Biochemist: How does a binder cover exposed aromatic rings while satisfying the acidic side chains and loop backbone around them? That is the problem at this site on the Aphanomyces protein Aste57867_13765.

The target sequence is MNFIDVLSSKLAPCLTCPPPHPIRVETIALADKSQLVLVLDNVLSPSECLALINASECKGYEAALIHMGGGRQVLCTDMRNNDRCILDDRDAATIIWDRIRPFLPATFEGNDVIGINERLRFLRYGPGQEFKPHFDGCFTRPTEPTEVSFLTIQFYLNGGKQKLVGGATTIFDGPNQVQIHPTAGRVLVFQHNGVWHAGSPVVAGRKYTIRSDIMCRLSPNYIRTPQNSPDNYSHEDTAPRTGRCRRLRQN

The starting 87-residue minibinder is MTKEEKKKEFLKLFLIQLAKMLEKYQDKIDDYADNPELVRSIKKRLIKRLKKMMKAFLRIFNDDDEELVEEVKELFEIIIKIVRRLL

Folding the sequences together gives this model.
């Protein structure tokens, strides 16, 4: 990162008025109890959310690409028809990480949980727009391939008001559908592996979110463990027992 | 859309995601071919993802279509064997 990039953070100035209320954490129980799904409320204030929306609109949104001869472009269009704005901002990612890190497990599958990917993907949905059912991809840092993502983080920048109708994040948990409704300042964290989900259609108004990754550093033991080790019912396939993640009781 | 048409669309999206994931992991393995420890790490992560994808699929289609469930389960087991032995 050069000197100009360090001085030209576009989103950090939006994050100077944290909520006066404590962060509330809720664990969402899926049928597979090993799957991590957390909802955190009061991570961003309404004024911070509005500032982030305005910054993304100033940067500008791009529609999903439609490519008349490209198969890969057709797949992108088939999956989502929302608008996207990408802003890389390490300072903003660090500010948000510092707010939420006490509520996340310290390790995931034996690997240290270390931060938020600075690539912030703003998504804007108007009426009829959606993101079809999918699994999230895993990101590997090109210059540091032991830094990989295992979890998705999604910020809701609006919602909880009459103006936005629809637009839940729907998790497909077998015959059940779990819906996470947009609320300004809410954050959803879930593991990449095995969480099939969608951005359900917006009915009225607009929905604004930011989507990024939570990065881990692969431990030396993880890297050195032979691939041909027998599969086991390992603790990694059950819910992590980190003890550092605070959970709200569902009552 | 009918219930059967929705099921076909969901299956199509699932299989496309599986194919894209396998292609992406193959590219990653090729990129780091000179580093056996990283390749083993990538393969291990791919196997874990495949197992989680299979579990998610089986939950969604449980008892809906027994023949389909068994065919997809066999597909995933074959893919995992290939990843362990050849990739």
């Amino acid at each position: 990162m050069n000197f100009i990039d360090v001085l030209s953070s576009k989103l950090a100035p939006c994050l100077t008025c944290p909520p006066p209320h404590p962060i509330r954490v809720e664990t969402i129980a899926l049928a597979d109890k090993s799957q991590l799904v957390l909802v955190l409320d009061n991570v961003l204030s309404p004024s911070e959310c509005l500032a982030l929306i305005n910054a993304s609109e100033c940067k500008g949104y791009e529609a999903a690409l439609i490519h008349m001869g490209g198969g890969r472009q057709v797949l992108c269009t088939d999956m989502r028809n929302n608008d996207r704005c990408i802003l890389d901002d390490r300072d903003a990612a660090t500010i948000i990480w510092d707010r939420i890190r006490p509520f996340l497990p310290a390790t995931f599958e034996g690997n240290d949980v270390i931060g938020i990917n600075e690539r912030l993907r703003f998504l804007r949905y108007g009426p009829g727009q959606e993101f079809k059912p999918h699994f999230d991809g895993c990101f590997t840092r090109p210059t540091e391939p032991t830094e990989v993502s295992f979890l998705t983080i999604q910020f809701y920048l609006n919602g909880g008001k009459q103006k936005l109708v629809g637009g839940a994040t729907t998790i497909f948990d077998g015959p059940n559908q779990v819906q996470i409704h947009p609320t300004a300042g809410r954050v959803l964290v879930f593991q990449h592996n095995g969480v099939w989900h969608a951005g359900s259609p917006v009915v009225a108004g607009r929905k604004y979110t930011i989507r990024s990754d939570i990065m881990c550093r692969l431990s030396p033991n993880y890297i050195r463990t032979p691939q041909n080790s027998p599969d086991n019912y390992s603790h990694e396939d059950t819910a992590p027992r980190t003890g550092r993640c605070r959970r709200l009781r569902q009552n | 859309m009918t219930k059967e048409e929705k099921k076909k669309e969901f299956l199509k999206l699932f299989l496309i995601q599986l194919a894209k994931m396998l292609e992406k992991y193959q590219d990653k393995i090729d990129d780091y071919a000179d580093n056996p420890e990283l390749v083993r790490s990538i393969k291990k992560r791919l196997i874990k993802r495949l197992k989680k994808m299979m579990k998610a699929f089986l939950r969604i289609f449980n008892d809906d279509d027994e023949e389909l469930v068994e065919e997809v389960k066999e597909l995933f087991e074959i893919i995992i064997k290939i990843v362990r032995r050849l990739l």

Structural biologist: The structures here are predicted, and every outcome comes from scoring their interfaces, with nothing measured. Each step alters the best binder so far, the parent sequence.

Biochemist: What does R84→N do in binder helix 3?

Structural biologist: R84 only grazes target Q227. The variant scores level with the parent sequence and is not kept. Asparagine grazes the same residue, suggesting little depends on this contact.

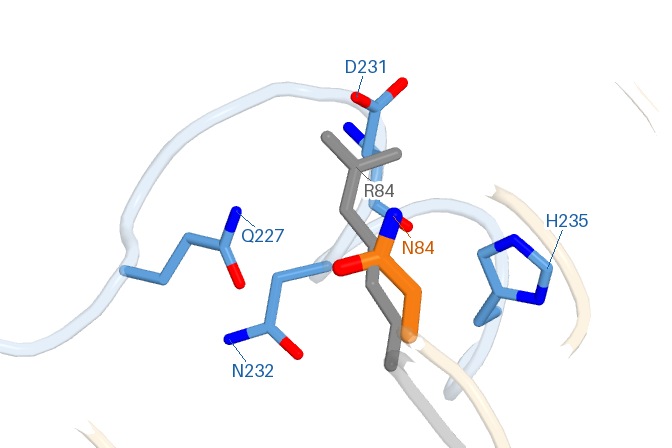
R84→N, with the old side chain gray, the new one orange, and target Q227, D231, N232 and H235 blue. The close-ups each come from a single predicted structure, whose polar contacts are dashed; the text follows the consensus of the predictions, so the two can differ.

Biochemist: And F14→I, in helix 1?

Structural biologist: F14 rests against target F135 and W196. Isoleucine scores far below it, with no reliable binding pose. A shorter, branched side chain probably cannot replace the ring against these aromatics.

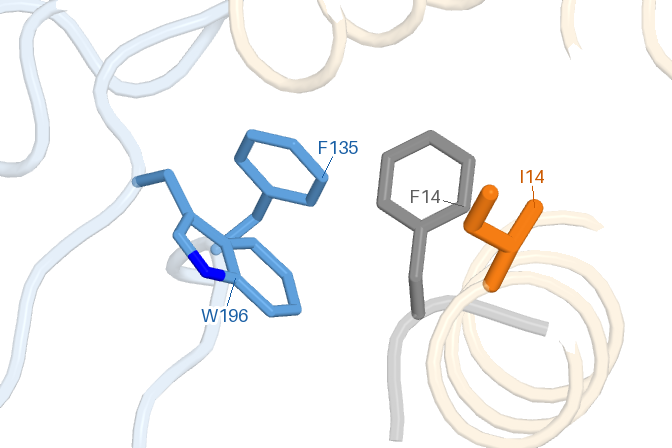
F14→I overlaid on the parent pose, beside target F135 and W196.

Biochemist: What about K24→R in helix 1, with S41→G, R59→K and I60→L in helix 2?

Structural biologist: K24 skims target C138, and S41 target L218 and Y222; R59 meets target A31 and D32, and I60 target G174. The combination is far inferior by the score. Its placement is uncertain, so contacts offer no explanation, though glycine may weaken the helix.

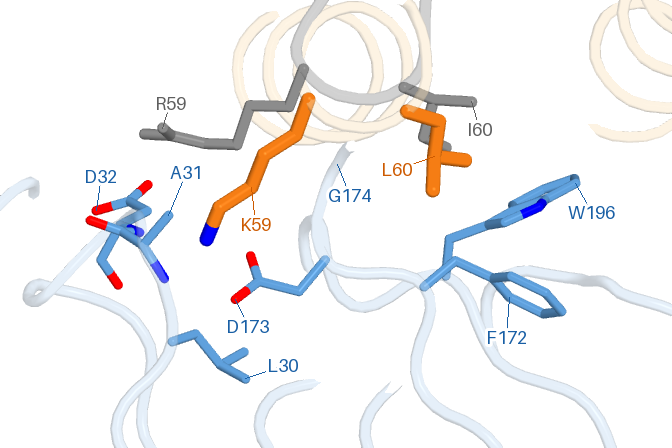
R59→K and I60→L overlaid on the parent pose, near target A31, D32 and G174.

Biochemist: How do I16→Q, R45→F and R59→P fare?

Structural biologist: I16 has no consistent partner, R45 lies against target F150 and Y222, and R59 against target A31 and D32. This step is expected to reduce affinity greatly. No dependable pose emerges; proline may disrupt helix 2, but its effect is not isolated.

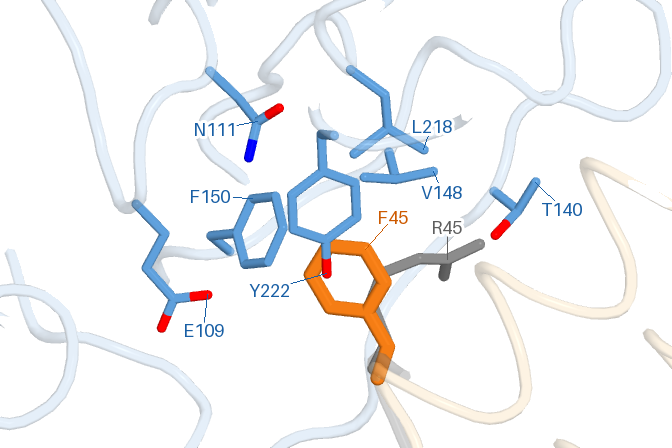
R45→F overlaid on the parent pose, near target V148, F150 and Y222.

Biochemist: And E37→Q, S41→R, A56→L and I60→V, all along helix 2?

Structural biologist: E37, A56 and I60 touch target I223, F135 and G174 respectively, while S41 skims target L218 and Y222. The variant scores far below the parent sequence. It cannot be placed confidently, perhaps because larger residues crowd the interface.

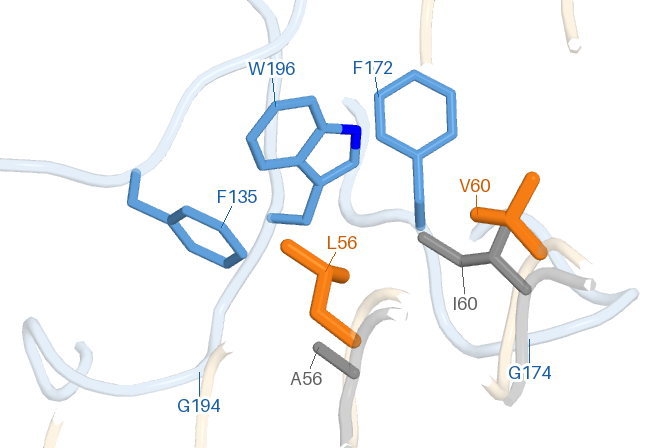
A56→L and I60→V overlaid on the parent pose, near target F135, F172 and G174.

Biochemist: What does K55→Q do alone?

Structural biologist: K55, in helix 2, brushes target D32. Glutamine scores above it and enters the parent sequence. It brushes that aspartate too, so the contacts leave the gain unexplained.

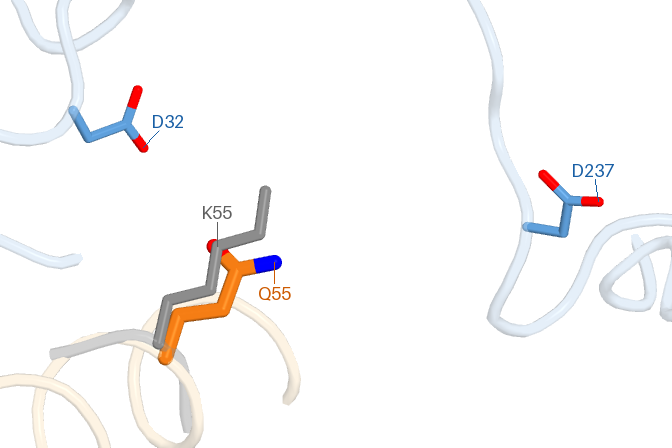
K55→Q beside target D32 and D237.

Biochemist: What follows from K24→D, K51→S, K52→D and I60→V?

Structural biologist: K24 and K51 lack steady partners here. K52 forms a salt bridge with target D32 and touches target N193; I60 meets target G174. The set is superior by the score, and all four carry forward. In a shifted pose, D52 loses the bridge, but V60 reaches target F172 and W196, binder F61 meets that tryptophan, and binder R59 pairs with target D173. Better coverage of the aromatics may be responsible.

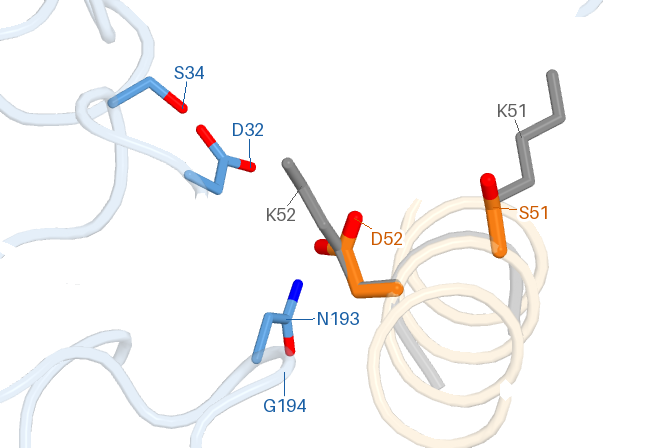
K52→D and K51→S near target D32, S34 and N193.

Biochemist: How about R45→M, R49→D and D52→T?

Structural biologist: R45 touches target F150 and Y222. R49 hydrogen-bonds to target N193 and the D136 backbone, and D52 also touches N193. Predicted affinity is sharply reduced. The binder shifts, M45 loses target F150, and D49 loses the backbone bond, plausibly because a carboxylate cannot donate to a carbonyl.

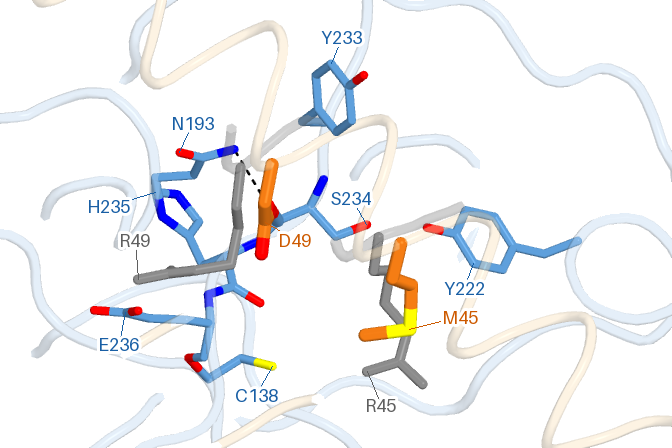
R49→D and R45→M near target C138, N193 and Y222.

Biochemist: And the aromatic substitutions F10→Y, Y32→W and S41→F?

Structural biologist: F10 contacts target P133, F172 and W196, Y32 contacts target P145, and S41 skims target L218 and Y222. Together they score below the parent sequence. F41 settles against target L218 and I223, but Y10 loses the tryptophan and W32 its P145 contact. The added bulk may displace the binder.

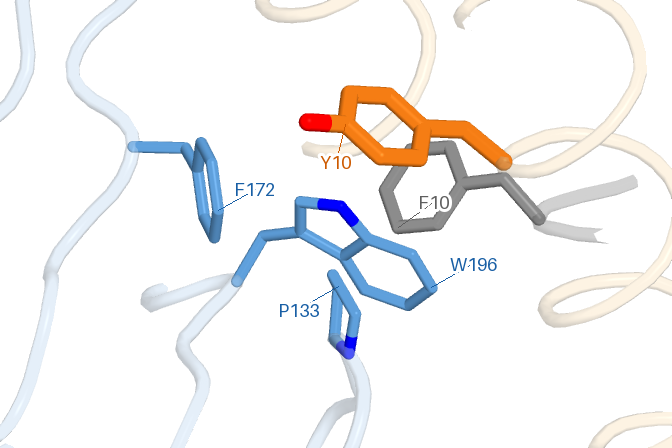
F10→Y beside target P133, F172 and W196.

Biochemist: What of D24→N, Y32→F and K44→N?

Structural biologist: D24 has no regular partner, Y32 meets target P145, and K44 hydrogen-bonds to the backbone of target Y222 and T225. This variant is inferior by the score. F32 keeps its proline contact, while N44 retains only the T225 bond, probably for lack of reach.

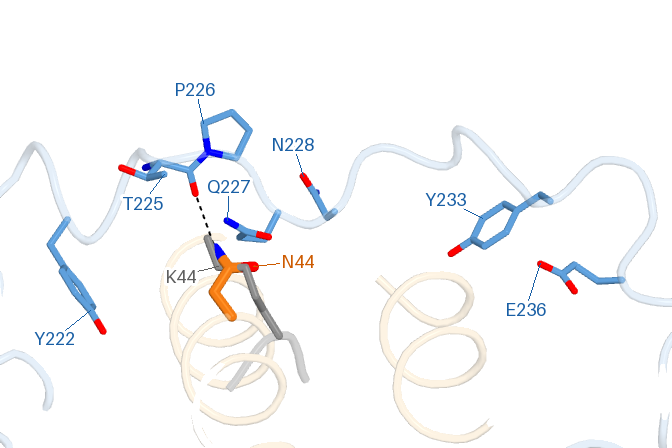
K44→N near target Y222, T225 and Q227.

Biochemist: What happens with R49→Q, M53→Y and R85→K?

Structural biologist: R49 engages target D136, C138 and N193, M53 rests on target F135, and R85 makes no lasting contact. The step is expected to reduce affinity. Q49 keeps only the backbone bond. Y53 still meets target F135, but the pose moves and binder F10 and F14 lose contacts, possibly through crowding.

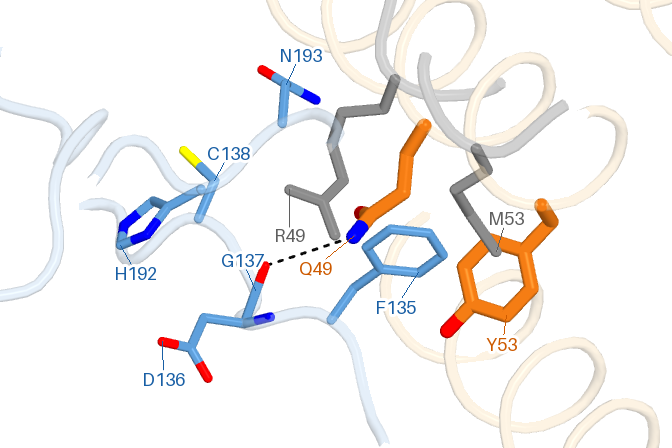
R49→Q and M53→Y near target F135, D136 and N193.

Biochemist: And K44→N by itself?

Structural biologist: Besides its backbone bonds, K44 lies along target Y222 and Q227. Asparagine scores below it. The pose shifts, and N44 merely touches target P226, which supports a need for lysine's long, hydrogen-donating side chain.

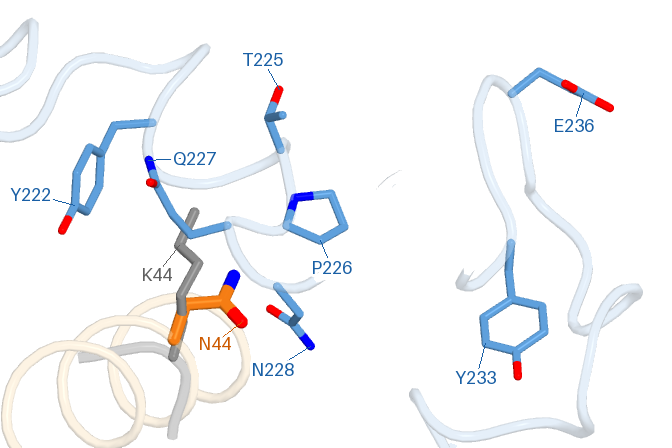
K44→N beside target Y222, T225 and P226.

Biochemist: What about Y25→V, L38→V and M53→V?

Structural biologist: Y25 grazes target C138, L38 meets target P145, and M53 target F135. By the score, the result is far inferior. V38 and V53 keep those partners, but binder R59 loses target D173 and binder V60 loses target W196. Valine's poor helix propensity may contribute.

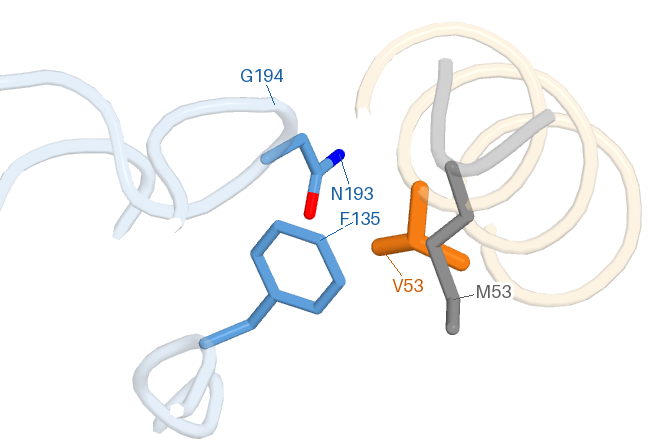
M53→V near target F135, N193 and G194.

Biochemist: And D27→K, E37→Y and D52→E?

Structural biologist: D27 has no stable contact, E37 brushes target I223, and D52 touches target N193. The variant scores below the parent sequence. Y37 lies against target I223 and R224, and E52 hydrogen-bonds to target Q35 but approaches target D32. That repulsion may matter, as may binder V60 and F61 leaving target W196.

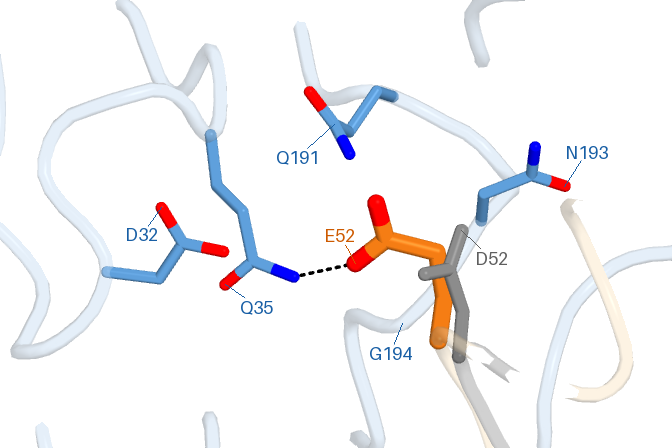
D52→E near target D32, Q35 and N193.

Biochemist: How do K28→Y, R45→V, K48→Y and V83→L compare?

Structural biologist: R45 rests on target F150 and Y222. The others touch the target lightly: K28 at C138 and T140, K48 at E109 and N193, V83 at Q227. A large reduction in affinity is expected. The binder shifts and the tyrosines find target P142 and R224, but V45 has no steady partner, presumably being too short.

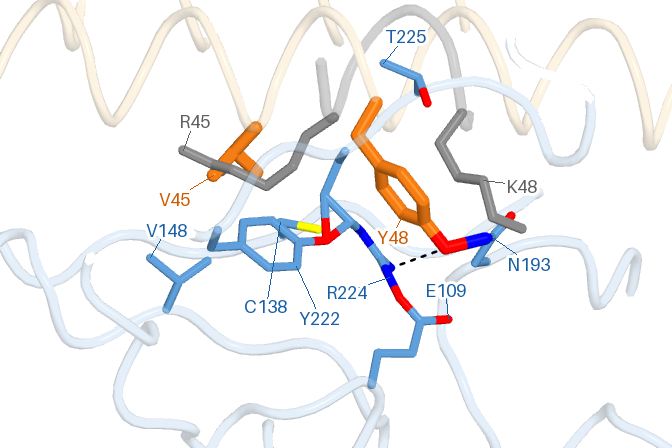
K48→Y and R45→V near target E109, Y222 and R224.

Biochemist: What about K12→R, R49→K and M53→D?

Structural biologist: K12 lacks a regular partner, R49 engages target D136, C138 and N193, and M53 covers target F135. This step is expected to enhance affinity and is kept. R12 grazes target L75, K49 preserves the D136 backbone bond, and D53 stays against F135 while hydrogen-bonding to the backbone of target G194. The shifted pose also pairs binder E23 with target R72. These polar contacts may help, though no single substitution can be credited.

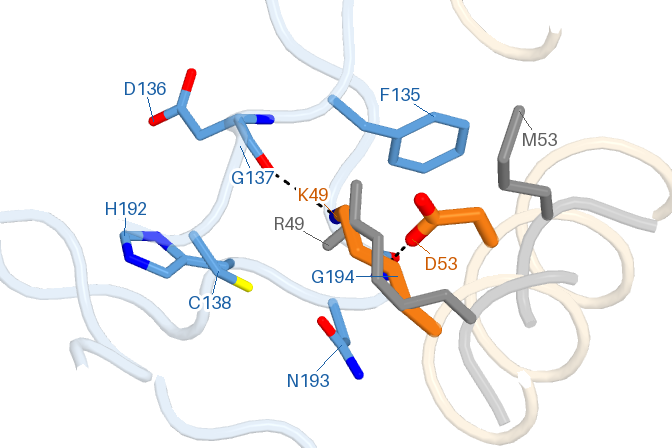
R49→K and M53→D near target F135, D136 and G194.

Biochemist: Which design is best overall?

Structural biologist: That one, which scores far above the start and carries K12→R, K24→D, R49→K, K51→S, K52→D, M53→D, K55→Q and I60→V.

Its sequence is MTKEEKKKEFLRLFLIQLAKMLEDYQDKIDDYADNPELVRSIKKRLIKKLSDDMQAFLRVFNDDDEELVEEVKELFEIIIKIVRRLL

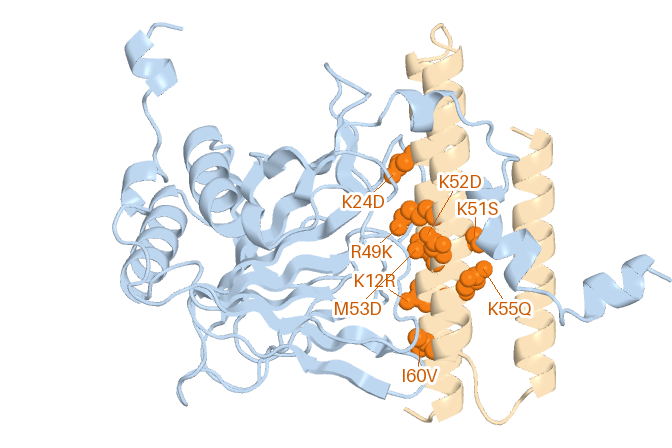
The final complex, target pale blue and binder pale orange, with side chains that differ from the start as orange spheres.

Biochemist: So what does this target want from a binder?

Structural biologist: The predictions favor nonpolar cover for target F135, F172 and W196, supplied by binder F10, F14, A56, F57 and V60. Along helix 2, they favor long basic side chains: K44 and lysine or arginine at 49 to bond with target backbone, and R45 to lie across target F150 and Y222. Glutamine is preferred to lysine at binder position 55, and aspartates at 52 and 53 fit beside target N193 and G194, though both arrive with other substitutions.

The clearest things to avoid are trading binder F14's ring for isoleucine and shortening K44 to asparagine. Grouped substitutions argue more tentatively against replacing R45, bulk at 41, an acid at 49, and glycine, proline or several added valines in the contacting helices.